# Substitutions in a minibinder against an IrrE N-terminal-like domain protein

The target was an IrrE N-terminal-like domain-containing protein from Thermaerobacter marianensis.

Target sequence: MERLLQMAATEGILVEYVPLLPSKGLLGLYLRTPHGAAIVLDSSLPANPRLERCVMAEELGHHFTVPVTSTFVACTSATARTSYRRDEARALRWACDHLMPLDQFLQAMREGVSTVEELADYFYVTPWMVHARFRFLPSHLCRCLLLCRELTCLGCPEAA

Starting minibinder: MDPYKKPIRLAVLILKRLIRNSGKVKVDEIQVHFTFDHGGDDDDDEEFESSAELHNAFKEQAQSYLDSSSSSSNSDDDEEEFERLLNQ

Backbone model:
Amino acid sequence: MERLLQMAATEGILVEYVPLLPSKGLLGLYLRTPHGAAIVLDSSLPANPRLERCVMAEELGHHFTVPVTSTFVACTSATARTSYRRDEARALRWACDHLMPLDQFLQAMREGVSTVEELADYFYVTPWMVHARFRFLPSHLCRCLLLCRELTCLGCPEAA
Amino acid sequence: MDPYKKPIRLAVLILKRLIRNSGKVKVDEIQVHFTFDHGGDDDDDEEFESSAELHNAFKEQAQSYLDSSSSSSNSDDDEEEFERLLNQ
Repeated sequence: MERLLQMAATEGILVEYVPLLPSKGLLGLYLRTPHGAAIVLDSSLPANPRLERCVMAEELGHHFTVPVTSTFVACTSATARTSYRRDEARALRWACDHLMPLDQFLQAMREGVSTVEELADYFYVTPWMVHARFRFLPSHLCRCLLLCRELTCLGCPEAA
Repeated sequence: MDPYKKPIRLAVLILKRLIRNSGKVKVDEIQVHFTFDHGGDDDDDEEFESSAELHNAFKEQAQSYLDSSSSSSNSDDDEEEFERLLNQ
């Protein structure tokens, strides 16, 4: 968490903790203007450090991956949904790459850290974030991991 | 009953801090992204609809403040409202 807060400070991002609406799942928001940006986190998050790290990393993901010219168009149509999903996927991929760097993720699995729960403990993240990490693996690595599960991995060589 | 009224108002107050006395800002130049807990079985459509609702409500209030740029708003009143909302 300290590294993520330091990254926000380096970018000049205002960080505020406020009561959002955790009962409805609203845990954070990212706000950007021509004059500055802010990350707003739900005030309950410090009591759940793994969730706090994941939410903060996702907000930073929005900061670094969503173009300055990107707008949520007034159209609430299928096109707006597609743009929303693309922007969210970019932010989430950034968060996965920073919380669970690919090389470290693969190395942990080689060392026998292989269940979602074990990986969540290892990287100090939520189980859902581990699921997200798997979603953003390169396709050749996904195939290798599947082969290792089926063939009882012995150091899972990437045979391509 | 509007459960999102308070989060939206807090976001608008933070927006005002970011742009206070910095010249005219158009609502189209403001980006907001709402982040939801992913640990459930929420489908993508429900999350999108909630995010769209919040986005539109935020932009409407932000546009209202930008249009009324007669600065009756002063930092003391905004900070009192911010603190009041924190203590609800």

Every structure and binding effect described here was computed, not measured.

1. The first mutant was Y4F/I19W/Q31E/G39M. Binder Y4 had rested on target L21, K24 and L26, I19 on target T33, and Q31 had hydrogen-bonded to the target backbone at R32, P67, V68 and S70. G39 had no steady partner. The mutant scored below the starting design, which remained the current lead. F4 kept its contacts, but W19 only grazed the target and E31 lost the backbone bonds to P67 and V68, possibly because a carboxylate cannot donate hydrogen bonds as an amide does.

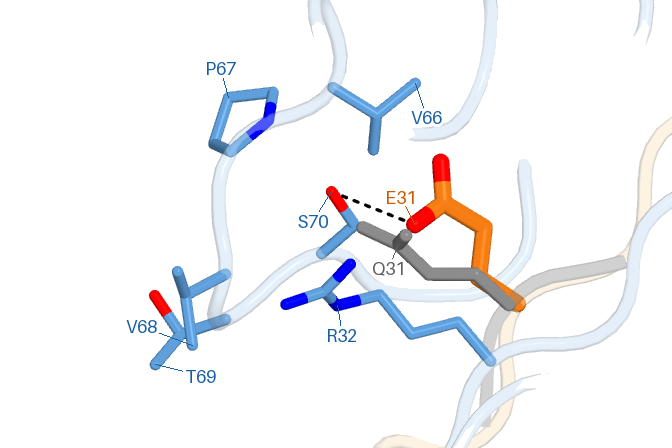
Q31E beside target R32 and V66 to S70, with the old side chain gray, the new one orange and target residues blue. Here and below, any dashes link polar atoms that lie close in one sampled model; some don't hold up in repeat predictions, and the text doesn't count them.

2. I14T/L18I/L54I changed binder residues lying against target E16 and V40 (I14), a patch including L14, L31 and A38 (L18), and L26 (L54). The modelled interface deteriorated. T14 traded target E16 for L31, I18 lost target L14, and I54 scarcely reached L26. Weaker hydrophobic packing was a plausible cause.

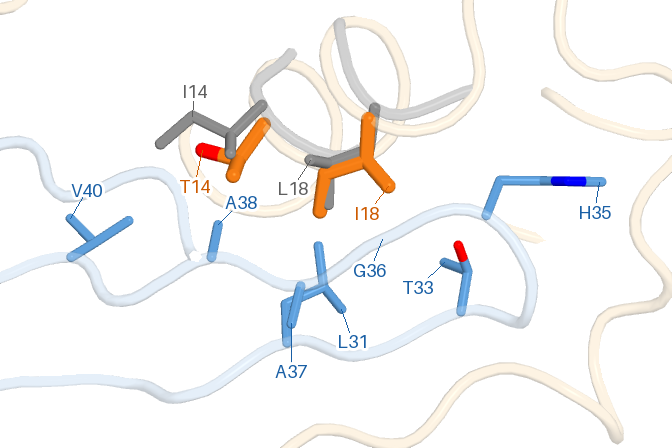
L18I and I14T with target L31, T33, H35 to A38 and V40.

3. In I19N/F34I/H38F/D44W, the replaced residues had met target T33 (I19), L26 and L29 (F34), E58 and W128 (H38) and, faintly, R85 (D44). Predicted binding was weaker. W44 settled against target Y84, R85 and E88, but N19 left T33, I34 lost L26, and F38 held no steady contact. Phenylalanine could not reproduce histidine's hydrogen bond to target E58, which may have contributed.

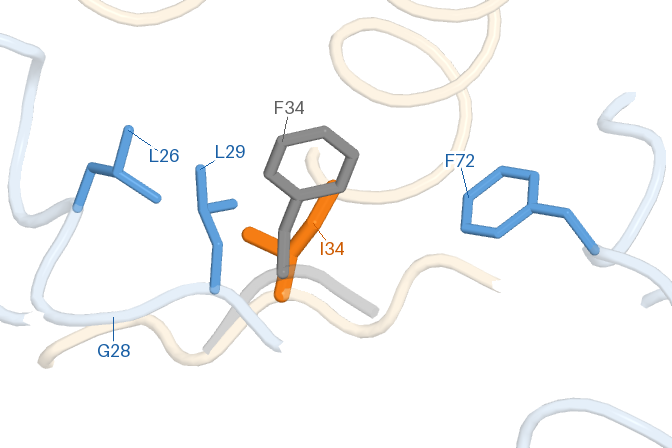
F34I with target L26, G28, L29 and F72.

4. D28L/E49Y/S51V altered D28, which brushed target T71, E49, which formed a salt bridge with target R81, and S51, which lay on target Y84. This mutant came out behind in the prediction. L28 and V51 kept their predecessors' contacts, whereas Y49 found no steady partner, suggesting that the lost charge pair mattered.

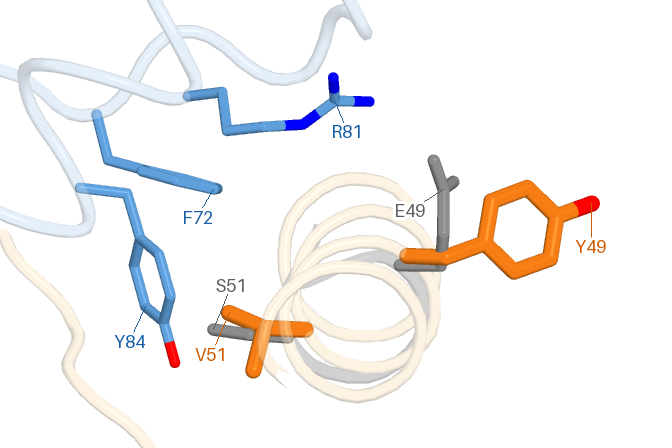
S51V and E49Y near target F72, R81 and Y84.

5. E29D/I30V/G40S/H55T came next. E29 and I30 had touched target P34 and T33, G40 nothing consistently, and H55 had both leaned on target F72 and hydrogen-bonded to its backbone. The mutant scored about level with the current lead and was not kept. D29, V30 and T55 preserved the packing, so the lost hydrogen bond appeared dispensable.

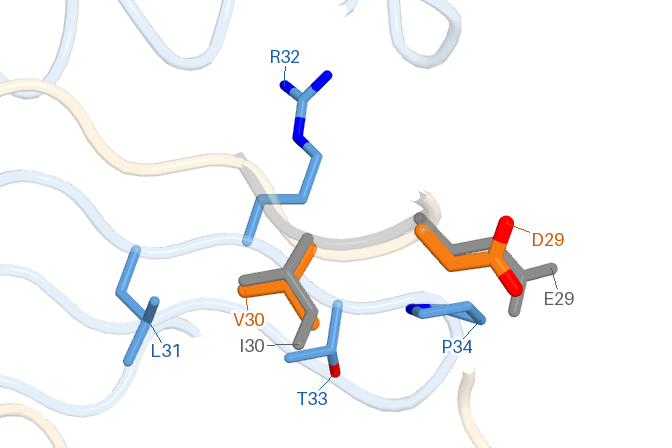
I30V and E29D alongside target L31 to P34.

6. A11F/L18I/A52F enlarged two alanines and reshaped L18 on its hydrophobic patch. A11 had skimmed target L29 and L31, while A52 had no stable contact. Predicted binding was essentially unchanged, and the current lead stayed. F11 reached target L20 and L29, and F52 reached target A80. However, I18 lost target L14 and T33, and binder P7 lost its packing, so gains and losses may have cancelled.

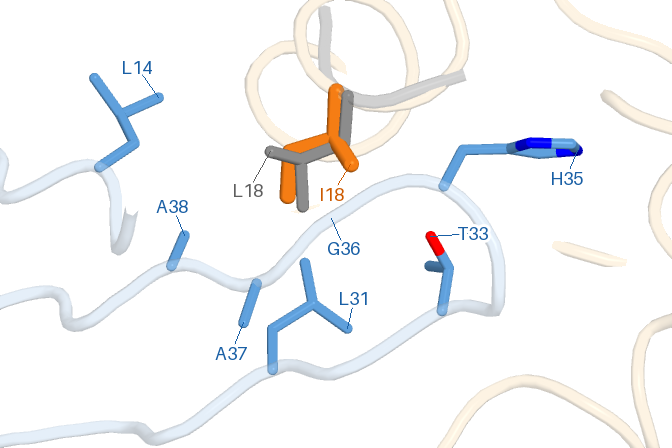
L18I among target L14, L31, T33 and H35 to A38.

7. R17Q/L18A/L54V/F82I replaced R17, salt-bridged to target E16, together with L18 on its patch, L54 on target L26 and F82 on target V18. It scored below the current lead. Q17 lost the bridge, A18 made only glancing contacts, and V54 and I82 no longer held the target. These smaller side chains probably fell short of their partners.

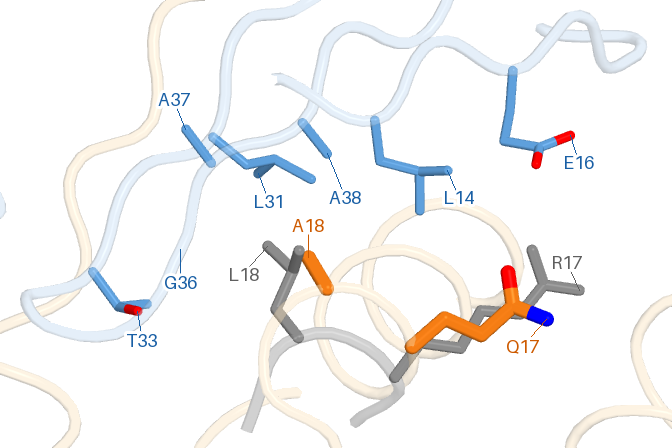
L18A and R17Q with target L14, E16, L31, T33 and G36 to A38.

8. L10Y/I30Y/S51A changed the binder's contacts with target V18, T33 and Y84, respectively. The prediction put it behind the current lead. All three contacts survived and Y10 added target P19, although binder I14 lost target V40. The contacts offered no clear explanation.

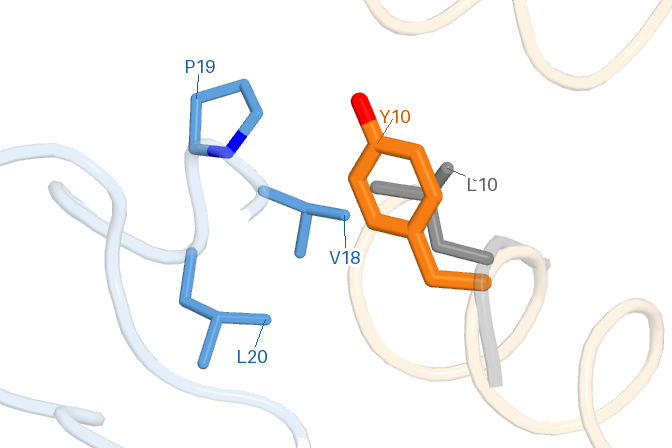
L10Y beside target V18, P19 and L20.

9. Y4F/P7A/E49D involved Y4, on target L21, K24 and L26, P7, on target L20 and L26, and E49, paired with target R81. The modelled interface held about steady, leaving the current lead in place. F4 retained only target L21 and A7 only target L20, while D49 kept the salt bridge. The shorter acid seemed sufficient, and the lost packing apparently cost little.

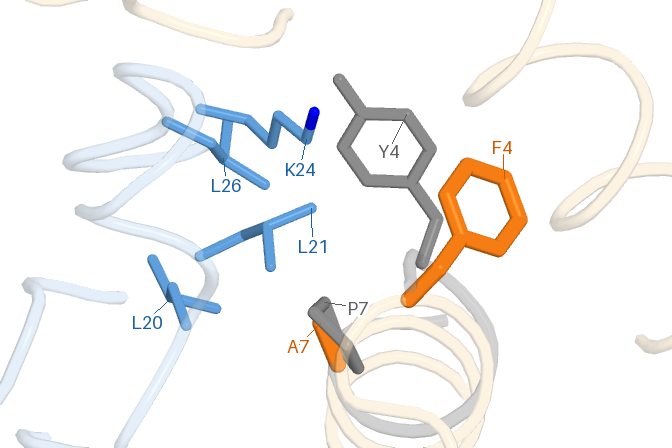
P7A and Y4F with target L20, L21, K24 and L26.

10. Y4F/P7V/H38K/L86K revisited Y4 and P7 on the target's L20 to L26 stretch. It also replaced H38, which hydrogen-bonded to target E58 and W128, and L86, which rested on target V18. Predicted binding was stronger, and this mutant became the current lead. K38 formed a salt bridge with target E58 and K86 with target E16, while still packing against W128 and V18, respectively. V7 kept proline's contacts and F4 disengaged. Lysine, with a positive tip on a long nonpolar stem, plausibly suited both sites, although no substitution was tested alone.

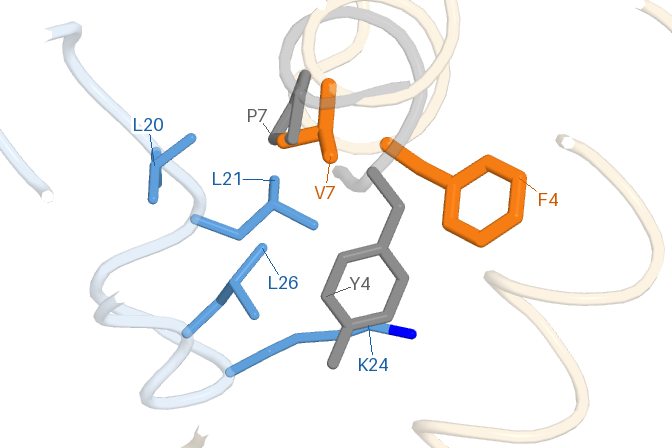
P7V and Y4F next to target L20, L21, K24 and L26.

11. K38E/F48R/L85I was built on the new lead, where K38 paired with target E58, F48 nestled among target F72, C75, T76, A80, R81 and Y84, and L85 grazed target P19. The modelled interface deteriorated. E38 lost the salt bridge, and R48 gave up the broad packing to sit beside target R85. Both now carried charges that their target neighbors would be expected to repel.

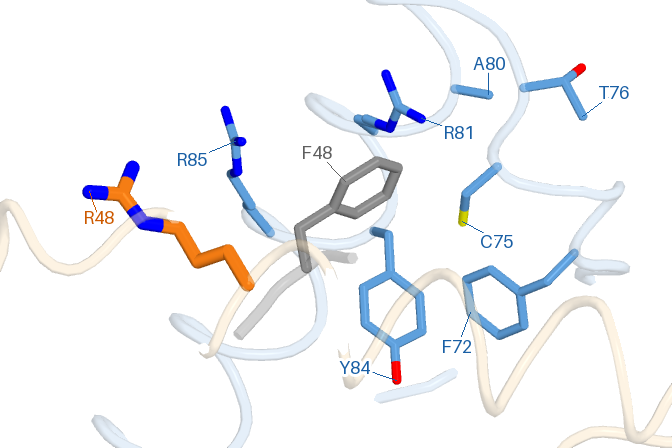
F48R with target F72, C75, T76, A80, R81, Y84 and R85.

12. In F4L/H33P/K38E/E49R, F4 had been free of steady contacts, H33 had paired backbone to backbone with target Y30, and K38 and E49 had bridged to target E58 and R81. The mutant scored far below the current lead. The binder shifted position, and although L4 met target L21, the Y30 pairing and both bridges disappeared. Proline lacks a backbone NH and probably disrupted the strand, compounding the two charge reversals.

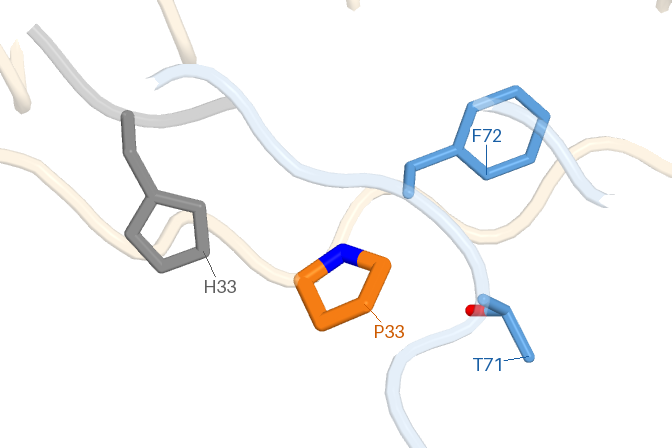
H33P near target T71 and F72, with the old binder laid onto the new pose.

13. L18I/F82L/L85A altered L18, on target L31, T33 and G36 to A38, F82, on target E16 and V18, and L85, at the edge of target P19. It came out behind in the prediction. I18 and A85 matched the earlier contacts, but L82 lost target E16 and hardly reached V18. As in mutant 7, the aromatic ring at position 82 may have been missed.

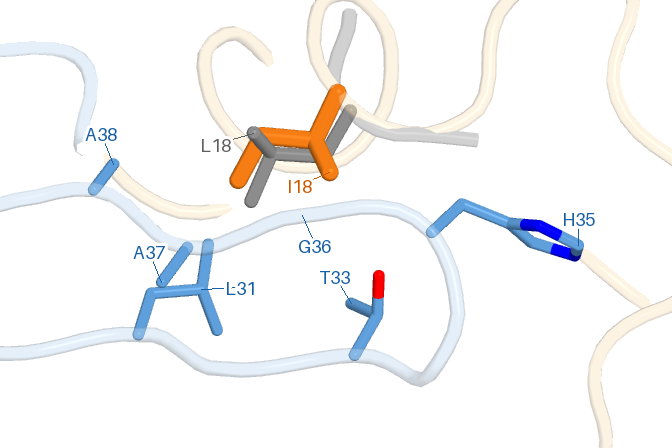
L18I against target L31, T33 and H35 to A38.

14. E29R/Q31H/F34A/S51E replaced Q31, with its hydrogen-bond network, and the residues touching target P34 (E29), L26 and L29 (F34), and Y84 (S51). Predicted binding was much weaker. H31 still paired with target R32 but lost the bonds to P67, V68 and S70. R29 and A34 made only fleeting contacts, while E51 stayed on target Y84. Losing polar and hydrophobic anchors from the same strand probably loosened it.

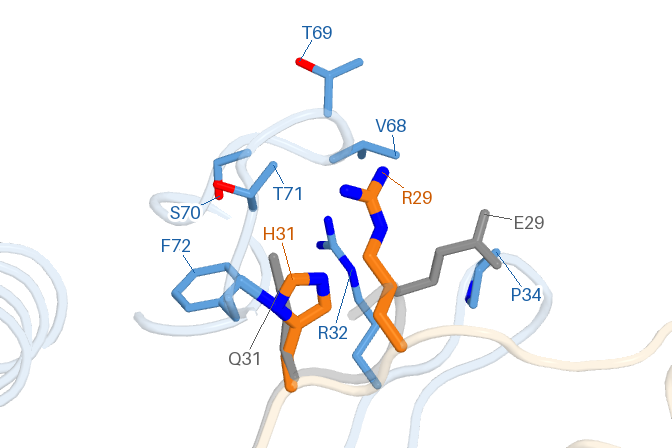
Q31H and E29R with target R32, P34 and V68 to F72.

15. E29L/Q31V/F48E/F58W again changed E29, beside target P34, and the hydrogen-bonding Q31, along with F48, in its cluster around target Y84, and F58, on target L31. The modelled interface deteriorated sharply. L29 added target T71, W58 added F72, and E48 formed salt bridges with R81 and R85. These gains apparently could not offset the loss of F48's packing and of side-chain hydrogen bonds, which V31 could not make.

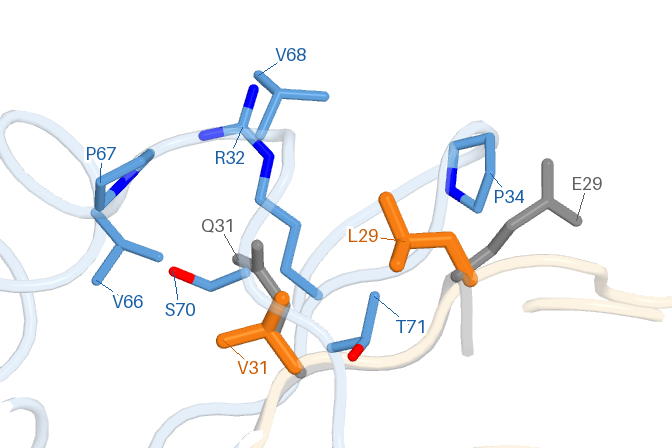
Q31V and E29L with target R32, P34, V66 to V68, S70 and T71.

16. L15R/Q31E/D45E/A52D exchanged L15, lightly touching target L31 and T33, Q31, bonded to the target backbone, D45, bridged to target R81 and R85, and A52, close to target F72 and A74. The mutant fell far behind in the prediction. No reliable binding arrangement emerged, so its contacts could not be read. Placing three new charges at previously neutral sites may have been responsible.

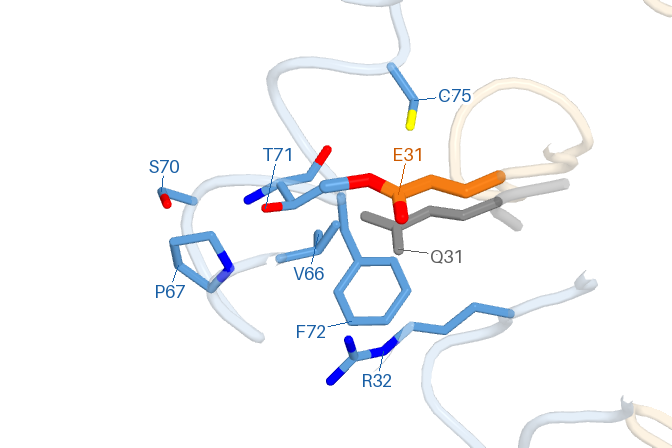
Q31E near target R32, V66, P67, S70 to F72 and C75.

17. A11I/S22A/D42L changed A11, which just brushed target L31, S22, which lay against target H35, and D42, which had no steady partner. It scored above the current lead and replaced it. I11 packed against target L29, A22 stayed on H35, and L42 grazed K24. Binder I14 regained target E16 and V40, although a few other contacts were lost. Added hydrophobic packing at position 11 may have helped, but mutant 6 had also reached target L29 without a net gain, and no substitution was isolated.

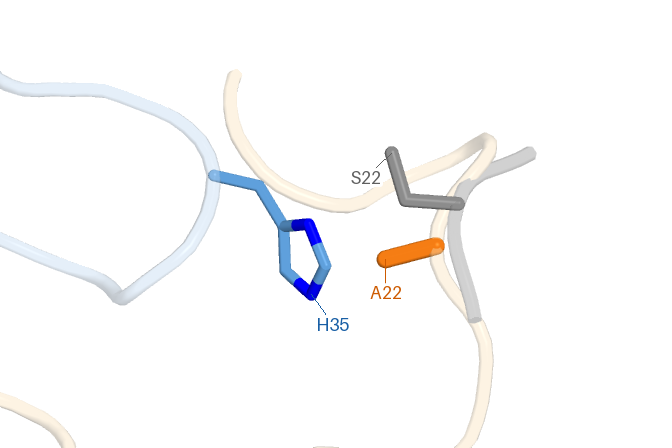
S22A beside target H35.

The best design overall was mutant 17, Y4F/P7V/A11I/S22A/H38K/D42L/L86K relative to the start. Its predicted binding was far stronger than that of the starting design, and its interface was modelled with confidence.

Final sequence: MDPFKKVIRLIVLILKRLIRNAGKVKVDEIQVHFTFDKGGDLDDDEEFESSAELHNAFKEQAQSYLDSSSSSSNSDDDEEEFERLKNQ

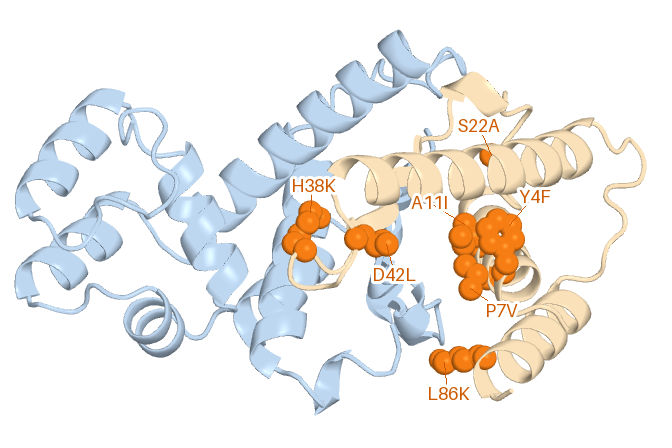
The final complex, with the target pale blue, the binder pale orange and side chains that differ from the start as orange spheres.

Although substitutions were always tested in groups, the predictions favored a consistent pattern. The binder's strand and adjoining loop, from Q31 to D37, paired with the target backbone between G25 and R32, with glutamine preferred at position 31, histidine at 33 and phenylalanine at 34. Nonpolar I11, I14, L18 and L54 covered the target's hydrophobic surface, while aromatic F48 and F82 lay on target Y84 and V18. Positive side chains at binder positions 17 and 86 suited target E16, and lysine at 38 suited target E58 and E88. Acids at binder positions 45 and 49 complemented target R81, with D45 also reaching R85.

The predictions disfavored proline in the strand, replacement of Q31, reversed charges at 38 or 49, a charge of either sign at 48, and smaller side chains at 34 or 82. New contacts elsewhere did not make up for disturbing these positions.